Biochemist: The target is an iron chaperone from an unclassified Chryseobacterium, possibly just one domain of it.

Target sequence: MGYQMPAFRYRGKPLVYFAGYKKHIGFYPGAEGIRTFETDFKERKYKFSKGAVQFPIHENLPLDLIIKIILFRAQEI

Starting nanobody: QVQLVESGGGSAQPGGSLRLSCAVSGSTKYIVFMGWFRQAPGKQRELVARIRVRRGTINYADSVKGRFTISRDNGWNTVYLQSNSLKPEDSAVYYCNVARLNLPLLEVYDYWGQGTQVTVSS

Here is the predicted structure of the unmutated complex.
């Protein structure tokens, strides 16, 4: 079990959270963030749930996708 | 860094129109919002119109719906506010705003122009 760490802020509030696990990084952009980018997760074969997506620790983080999701999330504030 | 320069403010009669422009220079990468706020003397700065760049949607304050139209050029270098059917209560300093992600600092920042005065005679 990992700790959730807030990342990327707007007006002092965290936009997303990351958590480290043994074999993956958990990414928590909120439920709409997961729903909106669901097709991208499926294409890359990431496991995801209502509020979270997993990035395998043995692969590079998908920075381009993460940035897109963060930009999308910022518009909810 | 992003720099914003507003133009197109001035005086109008009630029922008149003004077109505000905001020139956006510097990095336009990772823009989240582009919009217009306004502030009348003794009041708080309030949202007028905002483009949600990534969602492709627009929000208007209730007080300007149907009268004001926000738009932008294809390159996101200019944002406009077409302000029609102006009322004395629209008198304010109008500020252009851009919210942009700063990757090295892991933050989204709001950038503001210096403002342009709009005065609608009573």
């Amino acid at each position: 079990m990992g700790y959730q760490m807030p990342a990327f802020r707007y007006r002092g509030k965290p936009l997303v959270y990351f958590a480290g696990y043994k074999k993956h990084i958990g990414f928590y952009p909120g439920a709409e963030g997961i729903r909106t980018f669901e097709t991208d997760f499926k294409e890359r074969k990431y496991k995801f749930s209502k509020g979270a997506v997993q990035f395998p620790i043995h692969e590079n983080l998908p920075l381009d996708l993460i940035i897109k999701i963060i930009l999308f999330r910022a518009q909810e504030i | 860094q992003v720099q914003l320069v507003e133009s197109g403010g001035g005086s109008a009669q009630p029922g008149g129109s003004l077109r505000l422009s905001c020139a956006v220079s510097g990095s336009t990468k990772y823009i989240v919002f582009m919009g217009w706020f306004r502030q009348a003397p003794g009041k708080q700065r309030e949202l007028v119109a905002r483009i949600r760049v990534r969602r492709g949607t627009i929000n208007y304050a209730d007080s300007v719906k149907g009268r004001f139209t926000i738009s932008r050029d294809n390159g996101w270098n200019t944002v406009y506010l077409q302000s029609n059917s102006l009322k004395p209560e629209d008198s304010a300093v109008y500020y252009c705003n851009v919210a942009r992600l700063n990757l090295p600092l892991l933050e989204v920042y709001d950038y503001w122009g210096q403002g342009t005065q709009v005065t609608v005679s009573s």

Where is the site?

Structural biologist: It spans the target's strand around F8, R9 and Y10 and its helix from I67 to E76. Numbering runs sequentially along each chain, without an antibody scheme. All structures and binding effects here are model predictions, and none is an experimental finding. Each mutant is built on and compared with the reference, the best design so far.

Biochemist: Take A99K, where the CDR3 alanine rests against the target's Y10. Is it correct that this mutant is predicted to outperform the reference?

Structural biologist: Incorrect; it underperforms badly, with no reliable pose. Lysine may be too long for these surroundings.

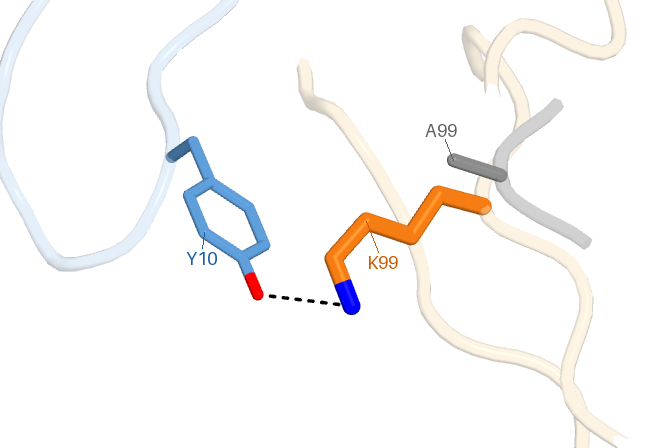
A99K beside the target's Y10, with the old side chain gray, the new one orange and target residues blue. The close-ups each come from a single predicted structure, whose polar contacts are dashed; only those that persist from model to model count as bonds in the text.

Biochemist: In Y30H/D110F, the tyrosine lies against the target's I67 and L71, while the aspartate hydrogen-bonds to its Y10 and forms a salt bridge with its R11. Is predicted binding enhanced?

Structural biologist: No, greatly diminished, and the pose is uncertain. Phenylalanine cannot make those polar bonds, and histidine is less hydrophobic than tyrosine, so either edit could be responsible.

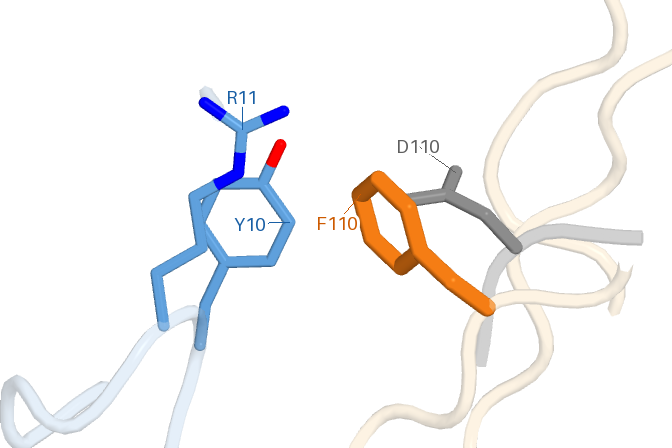
D110F with the target's Y10 and R11.

Biochemist: Y109V changes a CDR3 residue with no steady target contact. Where does it land in the predictions?

Structural biologist: Above the reference, which it replaces. Valine makes no steady contact either, and the binder's V32 loses its packing against the target's Q75, so the contacts don't explain the gain.

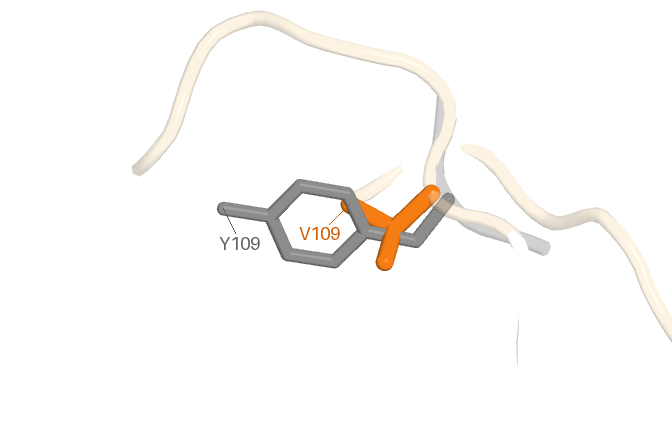
Y109V, with no target residue close enough to draw.

Biochemist: Now F33I/R54L/A99K. F33 touches the target's Y10 and Q75, R54 its L71 and Q75, and A99 its Y10. Keep, cut or indifferent?

Structural biologist: Keep; predicted binding improves, and all three edits carry forward. I33 leaves Y10 and touches Q75 and the target's I77. L54 retains the arginine's contacts, including a backbone hydrogen bond to Q75. K99 hydrogen-bonds to Y10 and lies against I77, despite the like charge of the target's R11 nearby. The binder's V32, R50 and R52 also gain hydrogen bonds to that helix end, though R55 loses one. Since A99K fares badly alone, a smaller residue at 33 may make room for it, but no mutant isolates that.

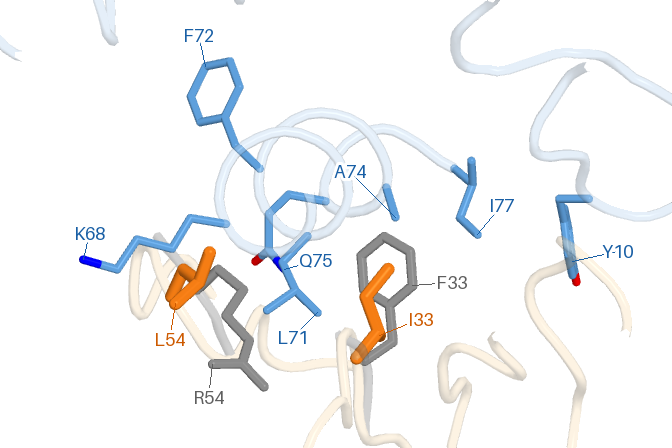
R54L and F33I with the target's Y10, K68, L71, F72, A74, Q75 and I77.

Biochemist: In R50K/L106W, R50 hydrogen-bonds to the target's I77 backbone, while L106 touches its F8 and pairs backbone to backbone with its R9. Does the mutant lose predicted affinity?

Structural biologist: Yes, a great deal. Both bonds survive, but W106 leaves F8 for the target's A7, I66, I67 and I70. The bulky ring may seat the loop less well, though R50K could contribute.

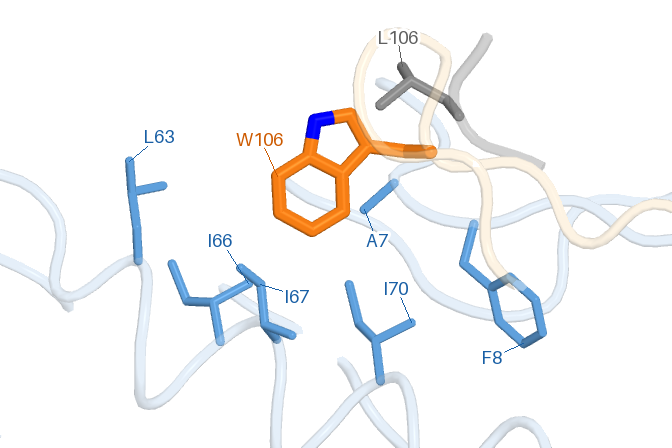
L106W with the target's A7, F8, L63, I66, I67 and I70.

Biochemist: Consider R50Y/V53P/V108I. R50 has its I77 bond, and V53 a backbone hydrogen bond to the target's Q75. V108 pairs with the target's R9 and touches F8, Y10 and I77. Am I right to expect it to outperform the reference?

Structural biologist: No, it is predicted to underperform by far. Y50 has no steady contact, P53 only grazes Q75, and I108 trades F8 for the target's A74. Proline has no backbone NH to donate, so lost bonds at the helix end are a plausible cause.

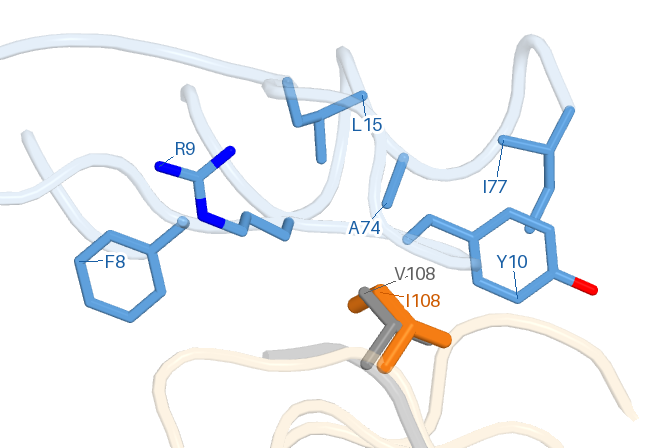
V108I with the target's F8, R9, Y10, L15, A74 and I77.

Biochemist: L106V alone shortens the leucine that touches the target's F8 and pairs with R9. Is modelled binding enhanced?

Structural biologist: No, sharply diminished, without a dependable pose. Valine branches right beside the backbone, which may fit this part of the loop poorly.

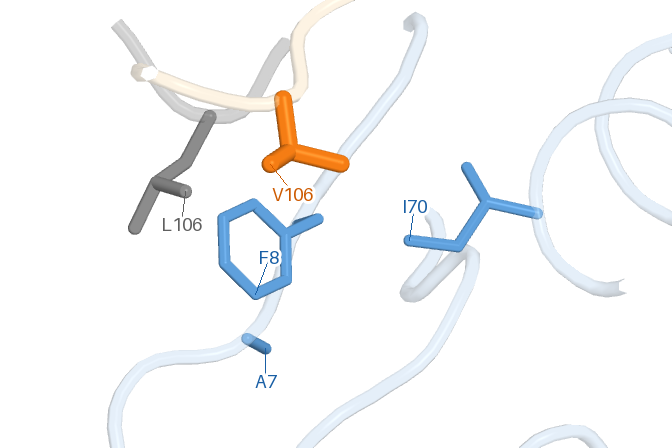
L106V with the target's A7, F8 and I70.

Biochemist: In Y30F/K99F/E107M, Y30 touches the target's I67, K99 bonds to its Y10 and touches I77, and E107 brushes its F8 and R9. Where does the prediction land?

Structural biologist: Below the reference. F30 adds the target's L71, and M107 stays peripheral. F99 retains the packing but cannot hydrogen-bond, and the binder's D110 also lets go of Y10. Losing both polar partners of Y10 probably outweighs the added packing.

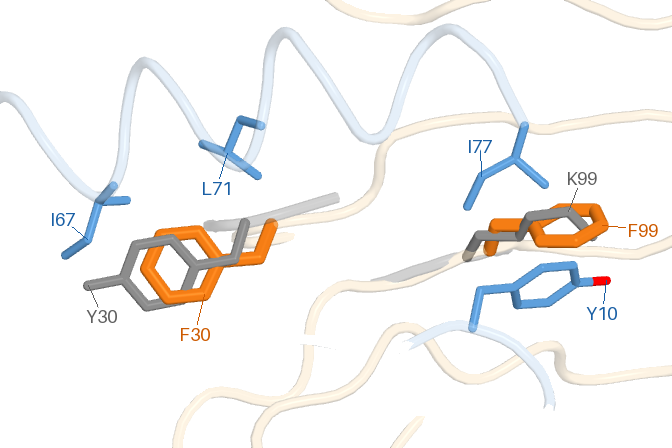
K99F and Y30F with the target's Y10, I67, L71 and I77.

Biochemist: Give me a call on Y30L/L103F/V108L. Y30 and L103 touch the target's I67, L103 also its F8, and V108 lies along its strand and against I77.

Structural biologist: Cut; predicted binding is much worse, and no convincing pose emerges. All three replacements are hydrophobic, so shape probably matters too, though I can't single out one edit.

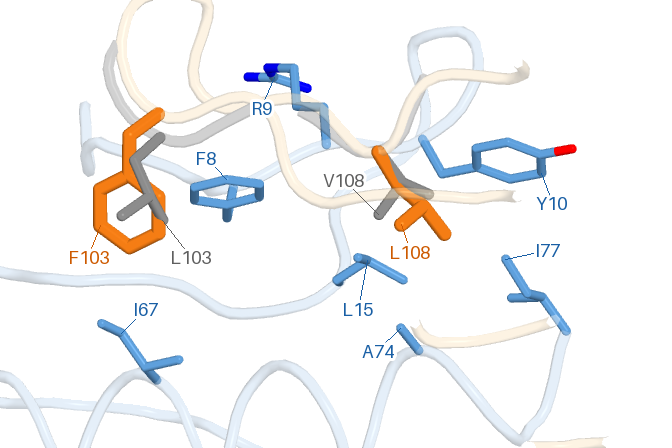
V108L and L103F with the target's F8, R9, Y10, L15, I67, A74 and I77.

Biochemist: In R55S/R100K/L106R, R55 only skims the target's E32, F72, Q75 and E76, R100 has no steady contact, and L106 meets its F8 and R9. Is predicted affinity lost?

Structural biologist: No, it is roughly preserved, and the reference stays. S55 makes a backbone hydrogen bond to Q75, V32 loses one, and K100 remains out of contact. R106 keeps F8 and R9 and adds the target's P6, presumably using its long hydrocarbon stem. Gains and losses may cancel.

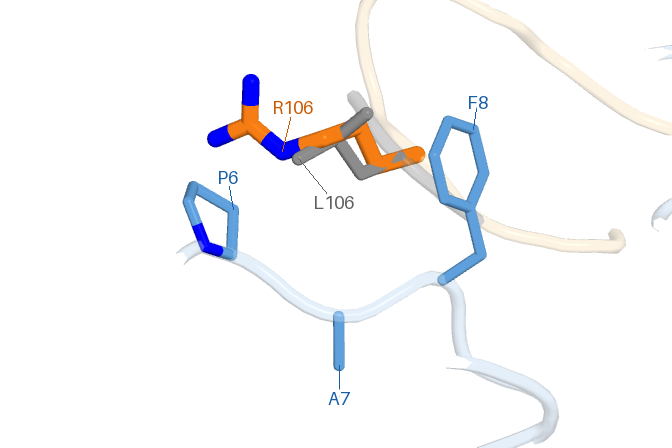
L106R with the target's P6, A7 and F8.

Biochemist: L106G removes that side chain from the target's F8 altogether. Is it correct that it outperforms the reference in the predictions?

Structural biologist: Incorrect; it underperforms. The R9 pairing persists, but the F8 contact goes, and the binder's L101 loses the target's I70. Glycine probably costs packing and loosens the loop.

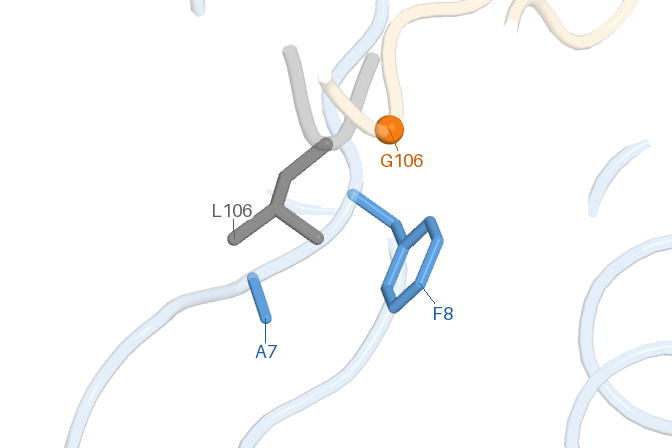
L106G with the target's A7 and F8.

Biochemist: P104A/L106R changes a proline with no steady contact and the leucine at the target's F8 and R9. Is predicted binding enhanced?

Structural biologist: Yes, and this becomes the reference. R106 again adds the target's P6, A104 makes no steady contact, and the binder's L103 leaves F8. Removing proline may help the loop accommodate arginine, but neither edit appears alone, so they share the credit.

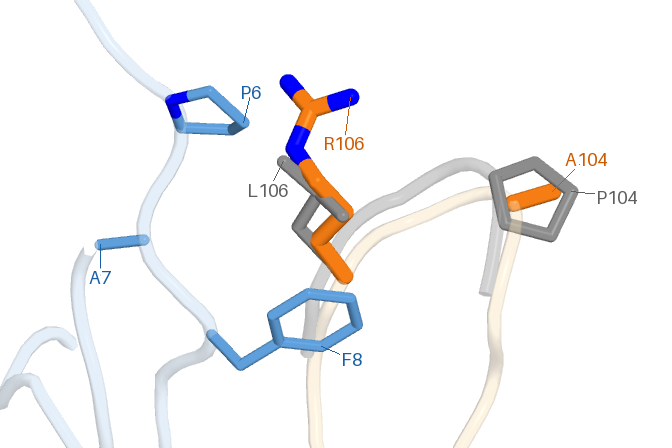
L106R and P104A with the target's P6, A7 and F8.

Biochemist: In R52T/L101K/V108S, R52 bonds to the target's Q75 backbone and forms a salt bridge with E76. L101 sits against the target's F8, I70 and L71, and V108 against its Y10 and I77. Where is it predicted to land?

Structural biologist: Far below, with no trustworthy pose. The edits remove a positive charge beside E76 and put polar groups on two hydrophobic patches. Any of those could do the damage.

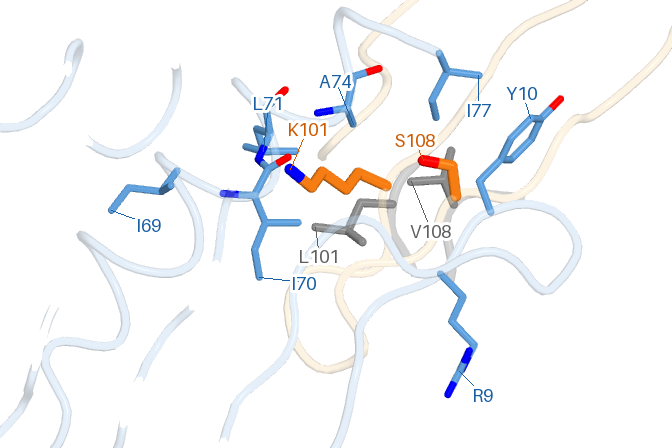
V108S and L101K, laid onto the earlier design's pose, with the target's R9, Y10, I69, I70, L71, A74 and I77.

Biochemist: M34V changes a CDR1 residue without steady target contact. What's your call?

Structural biologist: Indifferent; predicted binding is flat, so methionine stays. Valine also makes no steady contact, which may explain the tolerance.

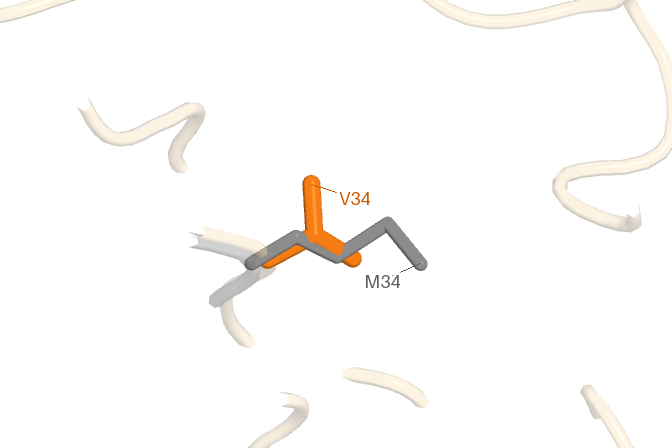
M34V, with no target residue near enough to show.

Biochemist: V32L enlarges a residue that touches the target's L71 and A74 and makes a backbone hydrogen bond to Q75. Does it lose modelled affinity?

Structural biologist: Yes, substantially, although leucine keeps those contacts. The bond to the target's I77 passes from the binder's R50 to R52, and R55 leaves the target's F72. The extra bulk may nudge CDR2 out of place.

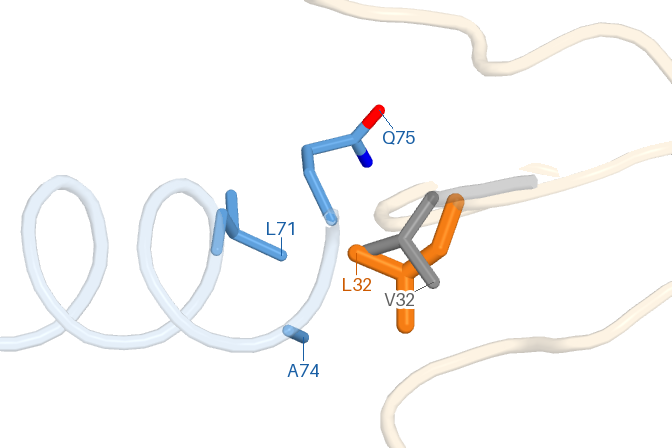
V32L with the target's L71, A74 and Q75.

Biochemist: In V53I/L101A, V53 has its backbone bond to the target's Q75, and L101 touches its F8, I70 and L71. Is it right that the mutant is predicted to outperform the reference?

Structural biologist: No, it falls far short. I53 keeps the bond, but A101 reaches only F8, and the binder's R106 loses the target's P6. A gap between the target's strand and helix is the likeliest cause, though V53I may contribute.

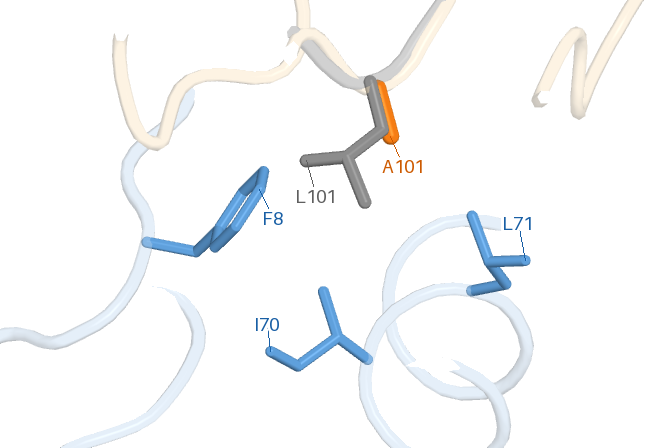
L101A with the target's F8, I70 and L71.

Biochemist: Which design is best overall?

Structural biologist: The one carrying F33I/R54L/A99K/P104A/L106R/Y109V. Its predicted binding is far better than the starting design's, with moderate confidence in the interface.

Final sequence: QVQLVESGGGSAQPGGSLRLSCAVSGSTKYIVIMGWFRQAPGKQRELVARIRVLRGTINYADSVKGRFTISRDNGWNTVYLQSNSLKPEDSAVYYCNVKRLNLALREVVDYWGQGTQVTVSS

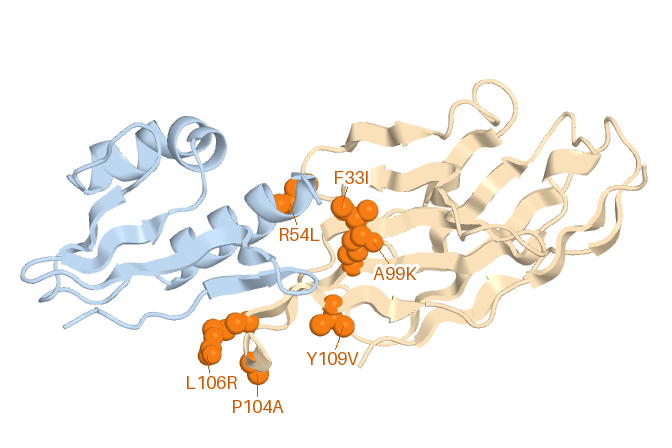
The final complex, with the target pale blue, the binder pale orange and side chains that differ from the start as orange spheres.

Biochemist: What does this target want from a binder?

Structural biologist: The predictions favor well-fitted hydrophobic residues on the target's F8, I67, I70, L71 and A74, supplied by Y30, V32, L101 and L103. Along its strand, they favor backbone pairing with R9 from binder positions 106 and 108, with leucine or arginine at 106 and valine at 108. The target's Y10 suits polar partners, D110 and K99, the lysine only alongside companion edits such as F33I and R54L. At the helix end, they favor hydrogen bonds to Q75 and I77, with R50 reaching the I77 backbone and arginines at 52 and 55 facing the target's acidic E76 and E32.

The clearest things to avoid are leucine at 32, valine or glycine at 106, and lysine at 99 on its own. Combined edits also argue against shrinking or charging L101, putting proline at 53, and replacing the polar partners of Y10 with phenylalanine.